Interviewer: The target is the DNA repair protein MmcB-related protein from Eilatimonas milleporae.

Target sequence: MLTQRITTSVLALLVDMGYAPLTEVALGNGRRADVLAVDDKGGVLAVEIKSGLADFRADSKWPDYLPFCDRFFFAVDTGFPMGVLDMPDTRPETVGIIVADAYGADIVRPAPQRGMNGNRRRTVIRSMARQGALRLAAARIGTARADG

Starting nanobody, numbered sequentially along the chain: QVQLVESGGGLVQTGGSLRLSCAASGRTSRIGVMGWFRQAPGKEREFVSSISLSGGSTFYANSVKGRFTISRDNAKNTVYLQMNSLKAEDTAVYYCAAQSRLLKMRLSDYWYVYWGQGTQVTVSS

Here is the predicted structure of the unmutated complex.
């Protein structure tokens, strides 16, 4: 799937930037981020992957992710109409853009660091660590049972 | 990682000329457009000029058309801004900036990923 390949390219970019990413991360407000990542200083970065214009326009709730990260990006493929991302309701001075395909990803618009409430930062990082650890444990338990 | 370093700023009289240079280093294959912005004290940063590194297409702000010329030397990863017929209103810090090669040229500053530290240009009467 193209979306899976874009996701993989985004993850590789984030690792190269010094972030440890996790996909489909549940947040305390009931939303699920496509990608959430943490660096070695506790910086939190979120990415929402948009498969196309219809997907982007249907999502009126993307600002709900902003309190849960220091930096926020949309990730889009090379065919996405970039002019849509200049409109004021997309907050172009605040929201960054990653362009990705099956072969790689790059930042084409930076996302400034906005900061987070300190208690929320601690909770988000702890929750992400638990979610990642449980998924890894489940994958290993499932592999062992299937082999066995 | 791309680093941009400006040079060539200084003091010049009205009607004079200056040539700014911006040298790019690091992972320069990632950039596709280089250009110049300027910021006078108390004002918002404004677009001055840009050039596509692949095709050589150029853009100029209306306020500098006919007086400023942007050019490039791809072998040196350097762009130049030749500023002629300088006016007092050209006084500003001039910043070199670059866009990702994945992006078609856009003029708003938030599309520029890499920035230099700036060089002062002062035009006196």
């Amino acid at each position: 799937m193209l979306t899976q390949r874009i996701t993989t390219s985004v993850l590789a970019l984030l690792v190269d930037m010094g972030y440890a990413p996790l996909t489909e991360v549940a947040l305390g407000n009931g939303r699920r981020a496509d990608v959430l990542a943490v660096d070695d200083k506790g910086g939190v970065l979120a990415v929402e992957i948009k498969s196309g214009l219809a997907d982007f326009r249907a999502d009126s709730k993307w600002p709900d992710y902003l309190p849960f990260c220091d930096r926020f990006f949309f990730a889009v493929d090379t065919g996405f109409p970039m002019g849509v991302l200049d409109m004021p309701d997309t907050r172009p001075e605040t929201v960054g853009i990653i362009v990705a395909d099956a072969y790689g990803a790059d930042i084409v618009r930076p996302a400034p660091q906005r900061g987070m409430n300190g208690n929320r930062r601690r909770t988000v990082i702890r929750s992400m660590a638990r979610q990642g650890a449980l998924r890894l444990a489940a994958a290993r338990i499932g592999t062992a049972r299937a082999d066995g | 990682q791309v680093q941009l370093v400006e040079s060539g700023g200084g003091l010049v009289q009205t009607g004079g000329s200056l040539r700014l240079s911006c040298a790019a280093s690091g992972r320069t294959s990632r950039i596709g457009v280089m250009g110049w912005f300027r910021q006078a004290p108390g004002k918002e940063r404004e677009f001055v000029s840009s050039i596509s590194l692949s095709g050589g297409s150029t853009f100029y702000a209306n306020s500098v058309k006919g007086r400023f010329t942007i050019s490039r030397d791809n072998a040196k990863n350097t762009v130049y801004l030749q500023m002629n017929s300088l006016k007092a209103e050209d006084t500003a810090v001039y910043y070199c900036a670059a866009q990702s090669r994945l992006l078609k040229m856009r003029l708003s500053d938030y599309w520029y990923v890499y920035w230099g530290q700036g060089t002062q240009v002062t035009v006196s009467s």

Designer: Every structure and binding outcome here comes from a model, and none is a measurement.

Interviewer: The first round is Y110V, in the binder's CDR3. How do you evaluate its effect on affinity?

Designer: Predicted affinity decreases. The tyrosine hydrogen-bonds to the target's D86 and lies against its P92, E93 and R109. Valine, short and unable to make that bond, keeps only R109. The starting design remains the incumbent.

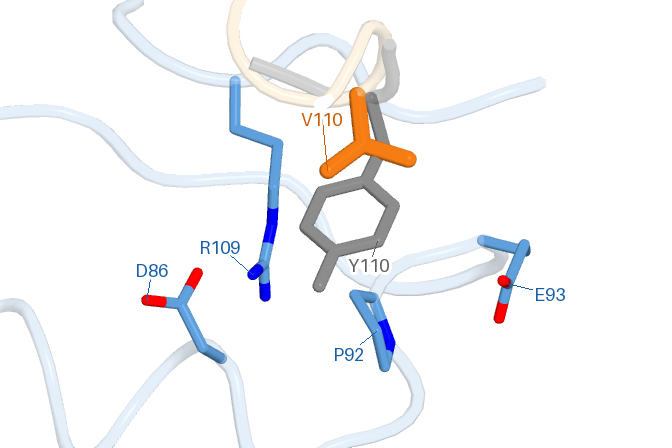
Y110V beside target D86, P92, E93 and R109, with the old side chain gray, the new one orange and target residues blue. Each close-up shows one of several predicted models, with close polar atoms joined by dashes; the discussion ignores those that don't recur across predictions.

Interviewer: Is K104Y, also in CDR3, likely to strengthen binding?

Designer: No, it is predicted to weaken it. Neither lysine nor tyrosine holds a steady contact with the target. Elsewhere, binder L103 gains contact with target V108 while binder W111 loses target I97, but that offers no clear explanation. Lysine stays.

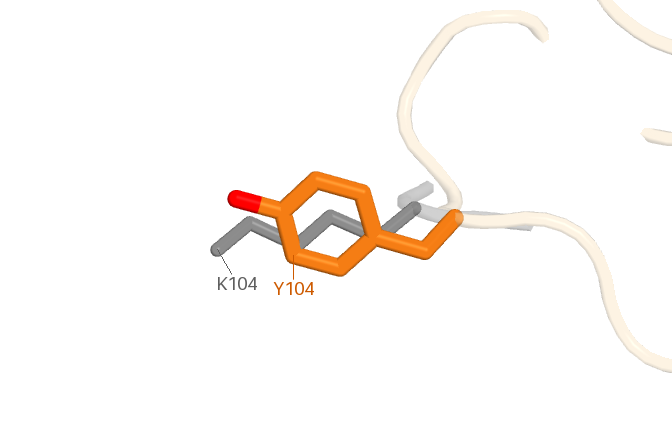
K104Y, with no target residue near enough to be drawn.

Interviewer: How does L103F, next door, change affinity?

Designer: It probably lowers it sharply. The leucine only grazes the target's M82 and V108, yet with phenylalanine the model cannot place the binder reliably. Perhaps the rigid ring does not fit there, though such light contacts don't settle the cause.

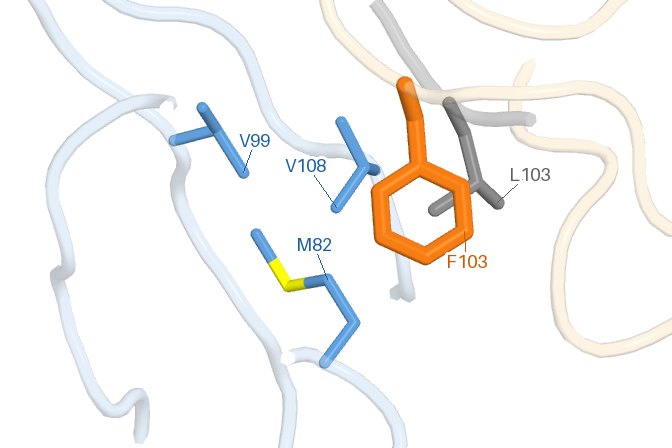
L103F near target M82, V99 and V108.

Interviewer: Is R106S, in CDR3, deleterious to binding?

Designer: Yes, severely so in the prediction. The arginine forms a salt bridge with the target's D86, and the serine variant has no dependable binding arrangement. Serine lacks both the reach and the positive charge, so the mutation plausibly removes an anchor.

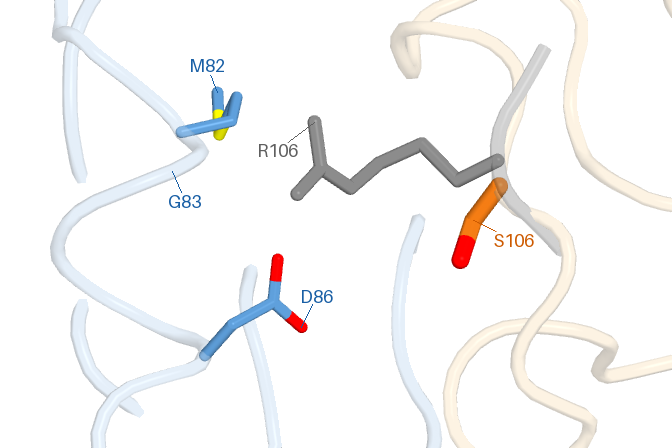
R106S laid onto the earlier design's pose, with target M82, G83 and D86.

Interviewer: Is the S108R variant, again in CDR3, a stronger or weaker binder than the incumbent?

Designer: Stronger, by prediction. The serine makes no lasting contact, whereas arginine just reaches the target's D86 and E93. Both are acidic, so I infer that extra positive charge suits this patch even without a firm salt bridge. S108R is carried forward in the new incumbent.

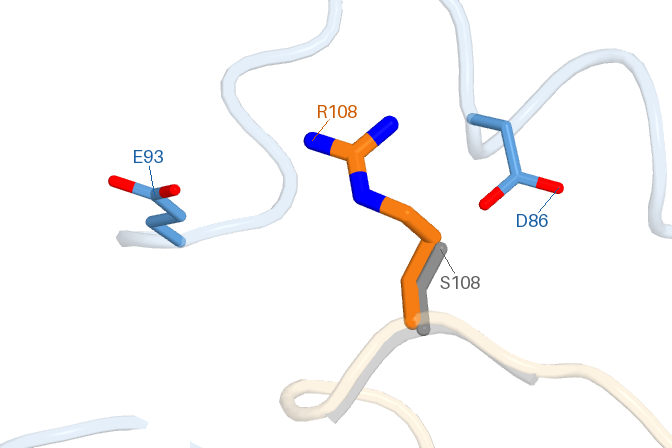
S108R beside target D86 and E93.

Interviewer: With that arginine in place, rate R106S: helps, hurts or neutral?

Designer: It hurts predicted binding, though less drastically than before. Binder R106 here rests against target M82 as well as pairing with target D86, and serine loses both. The binder's new R108 may cushion the loss by keeping positive charge nearby.

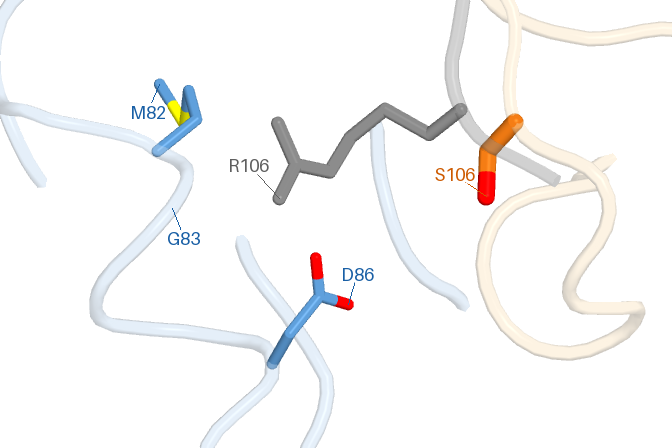
R106S with target M82, G83 and D86.

Interviewer: And what effect does K104Y have on this incumbent?

Designer: There is no discernible effect on predicted affinity. Again, neither side chain engages the target steadily. The same mutation is costly in one background and neutral in another, and the contacts don't say why. The incumbent stands.

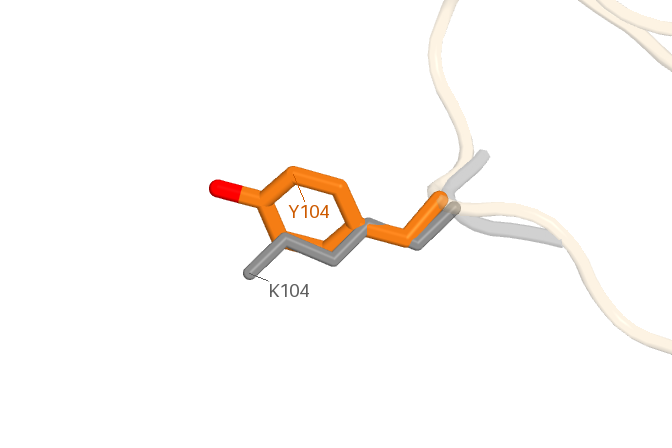
K104Y, with no target residue within drawing range.

Interviewer: Is Y110E likely to strengthen binding?

Designer: No, it probably weakens it a great deal. Glutamate gives up the tyrosine's hydrogen bond and packing, and sets a negative charge beside the target's D86, which should repel it. The loop's contacts shift too: binder R108 gains a salt bridge to that aspartate, but binder R106 loses its own, along with its contact with target M82.

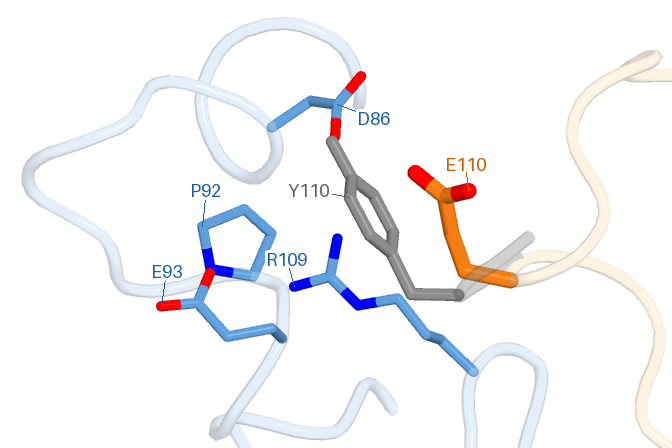
Y110E among target D86, P92, E93 and R109.

Interviewer: How does R106E change affinity?

Designer: It probably lowers it. The salt bridge to target D86 becomes a meeting of two negative charges, and the packing against target M82 disappears. Since neutral serine also fares worse, losing the arginine may matter as much as adding the acid.

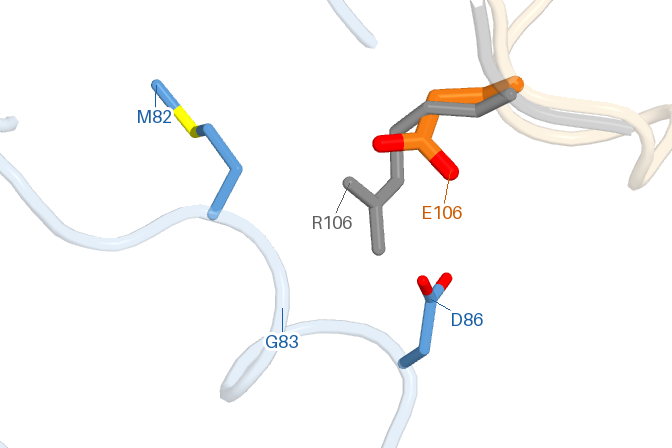
R106E near target M82, G83 and D86.

Interviewer: Is Y110D deleterious?

Designer: Yes, the predicted loss is large. In place of the tyrosine's many contacts, there is no trustworthy model of the complex. As with glutamate, I suspect the trouble is removing a ring while bringing an acid toward the target's D86 and E93.

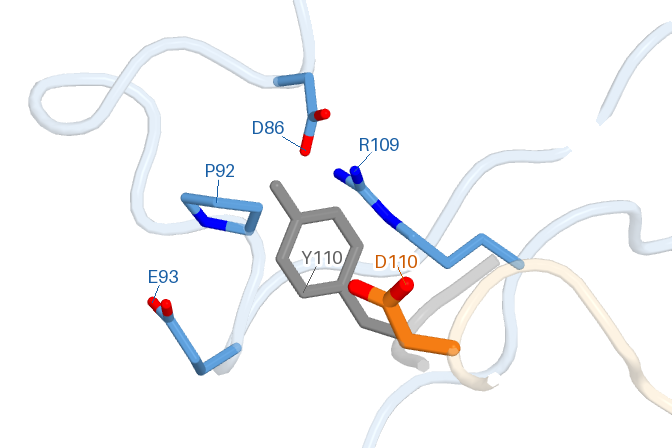
Y110D with target D86, P92, E93 and R109.

Interviewer: Does W111D, the next CDR3 position, make a stronger or weaker binder?

Designer: Much weaker, the model says. The tryptophan nestles among the target's M82, L85, D86, I97, V108 and R109, and hydrogen-bonds to D86. Aspartate cannot fill that largely hydrophobic site, and it crowds D86 with a like charge. Binder Y110 also loses its hydrogen bond and its contact with target R109, and new contacts by binder R30 and V113 evidently don't compensate.

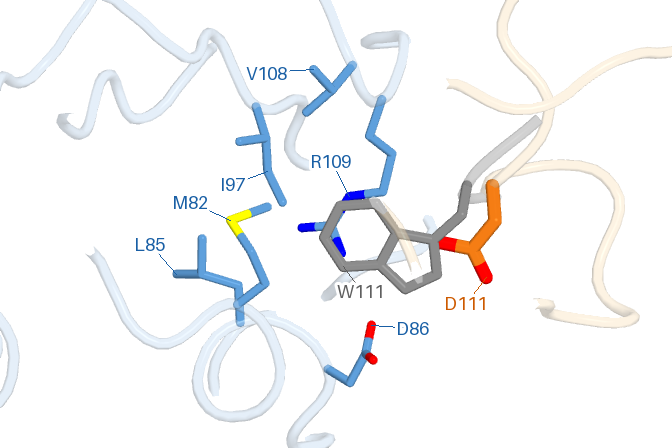
W111D amid target M82, L85, D86, I97, V108 and R109.

Interviewer: How would you rate Y110H?

Designer: It hurts, according to the prediction. Histidine hydrogen-bonds to the target's D86 and E93 and still touches its P92 and R109, but the smaller ring no longer packs against those two acids. That suggests an extra hydrogen bond is poor payment for lost surface here. Tyrosine stays.

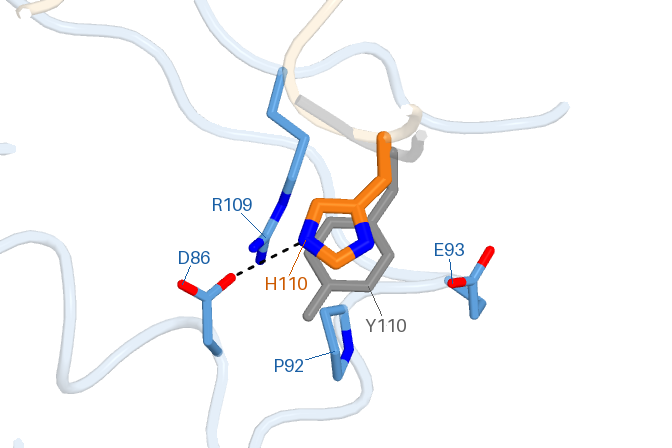
Y110H beside target D86, P92, E93 and R109.

Interviewer: What is the effect of Y110W?

Designer: Predicted affinity increases. Tryptophan gives up the hydrogen bond to target D86 and the contact with target E93. It keeps the packing on the target's D86, P92 and R109 and extends to its M87 and P88, while binder L102 picks up target A105. Proline rings and methionine make good partners for an aromatic face, which probably explains the gain. Y110W joins S108R in the incumbent.

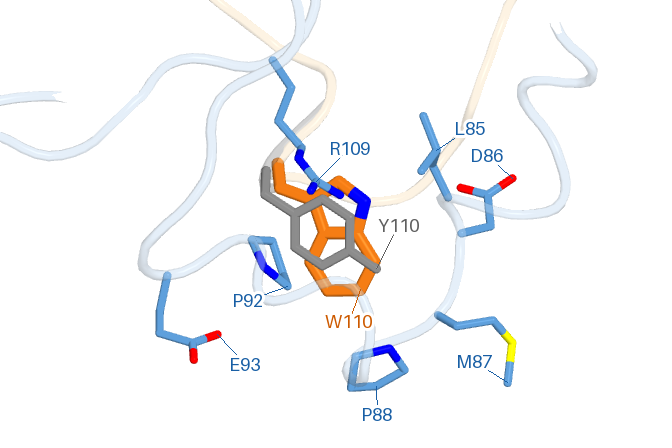
Y110W against target D86, M87, P88, P92 and R109.

Interviewer: Is Y112D, further along CDR3, likely to strengthen binding?

Designer: No, it probably weakens it substantially. The tyrosine only brushes the target's P110, aspartate makes no stable contact, and the binder docks differently. So faint a contact hardly explains this. The tyrosine may support the loop's shape, but that is conjecture.

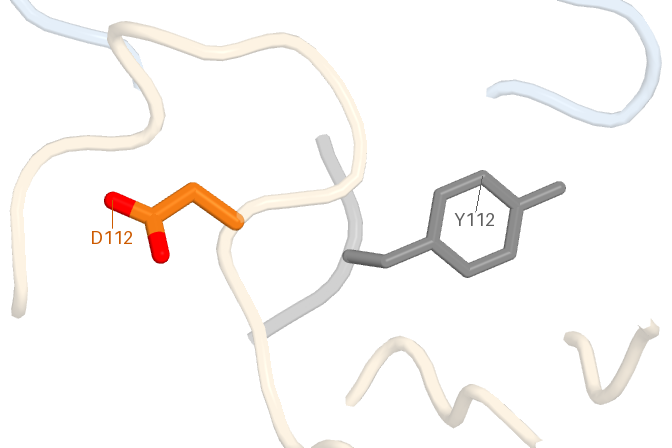
Y112D with the old binder laid onto the new pose and no target residue close enough to draw.

Interviewer: How does W110Q change affinity?

Designer: It probably lowers it steeply. Glutamine restores a hydrogen bond to the target's D86 and still meets its R109, but loses M87, P88 and P92. The binder's W111 also slips off target L85. Once more, a polar bond seems no substitute for a broad ring.

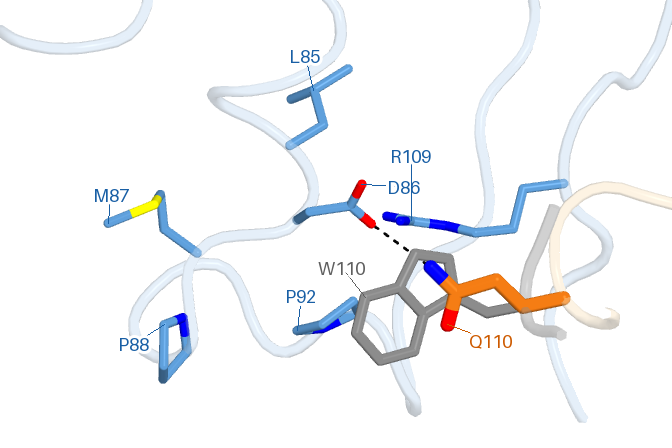
W110Q with target D86, M87, P88, P92 and R109.

Interviewer: Is V113W, toward the end of CDR3, deleterious?

Designer: Yes, it is predicted to be very damaging. Valine sits against the target's I107 and V108, and with tryptophan no convincing docking emerges. The likely reason is that a spot suited to a compact hydrophobic group has no room for two fused rings.

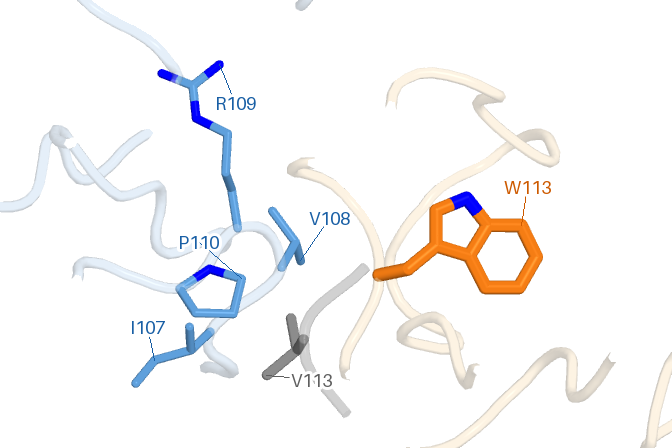
V113W near target I107, V108, R109 and P110.

Interviewer: Is W110N stronger or weaker than the incumbent?

Designer: Far weaker, as modelled. Asparagine hydrogen-bonds to the backbone of target P92, but of the tryptophan's packing it keeps only target R109. Binder R108 gains a salt bridge to target D86, while binder R30 loses one to target D16 and binder L102 leaves target A105. The missing aromatic surface again looks like the main cost.

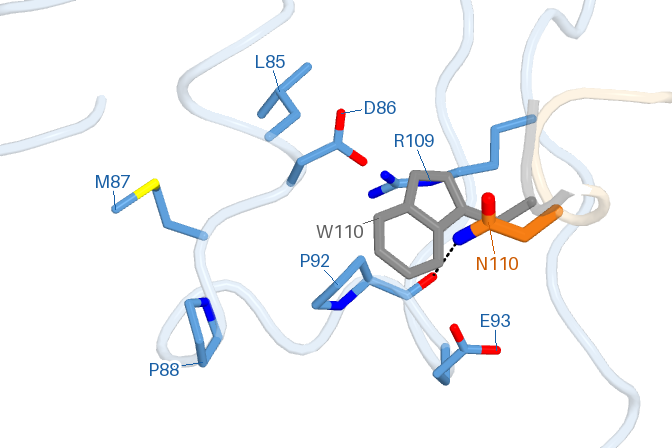
W110N among target D86, M87, P88, P92 and R109.

Interviewer: Which design comes out best overall?

Designer: The one carrying S108R and Y110W. It is predicted to bind far better than the starting nanobody, with a confidently modelled interface.

Final sequence: QVQLVESGGGLVQTGGSLRLSCAASGRTSRIGVMGWFRQAPGKEREFVSSISLSGGSTFYANSVKGRFTISRDNAKNTVYLQMNSLKAEDTAVYYCAAQSRLLKMRLRDWWYVYWGQGTQVTVSS

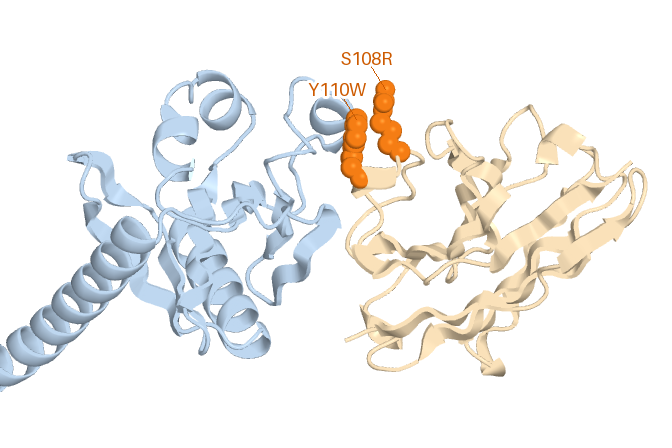
The whole final complex, with the target pale blue, the binder pale orange and the side chains changed by S108R and Y110W as orange spheres.

Interviewer: So what does this target want from a binder?

Designer: The predictions favor a CDR3 that surrounds the target's D86 with positive charge and large aromatic rings. Binder R106 supplies the salt bridge, and binder R108 hydrogen-bonds to that aspartate's backbone. Binder W111 fills the hydrophobic site around target M82, L85, I97 and V108. Binder position 110 does best with tryptophan, spread over target M87, P88 and P92.

Around that core, the models favor keeping the binder's modestly sized hydrophobic L103 and V113, both against target V108, and its Y112 despite scant contact. In CDR1, binder R27 and R30 form salt bridges with target D16, and R30 also with target D106. In CDR3, binder S100 hydrogen-bonds to that same D106 and binder L102 covers target V99 and A105. None of those four binder residues is tested by mutation.

The predictions argue against acids at binder positions 106, 110, 111 and 112, bulky rings at 103 and 113, and trading aromatic surface at 110 for a smaller side chain, even one that makes hydrogen bonds.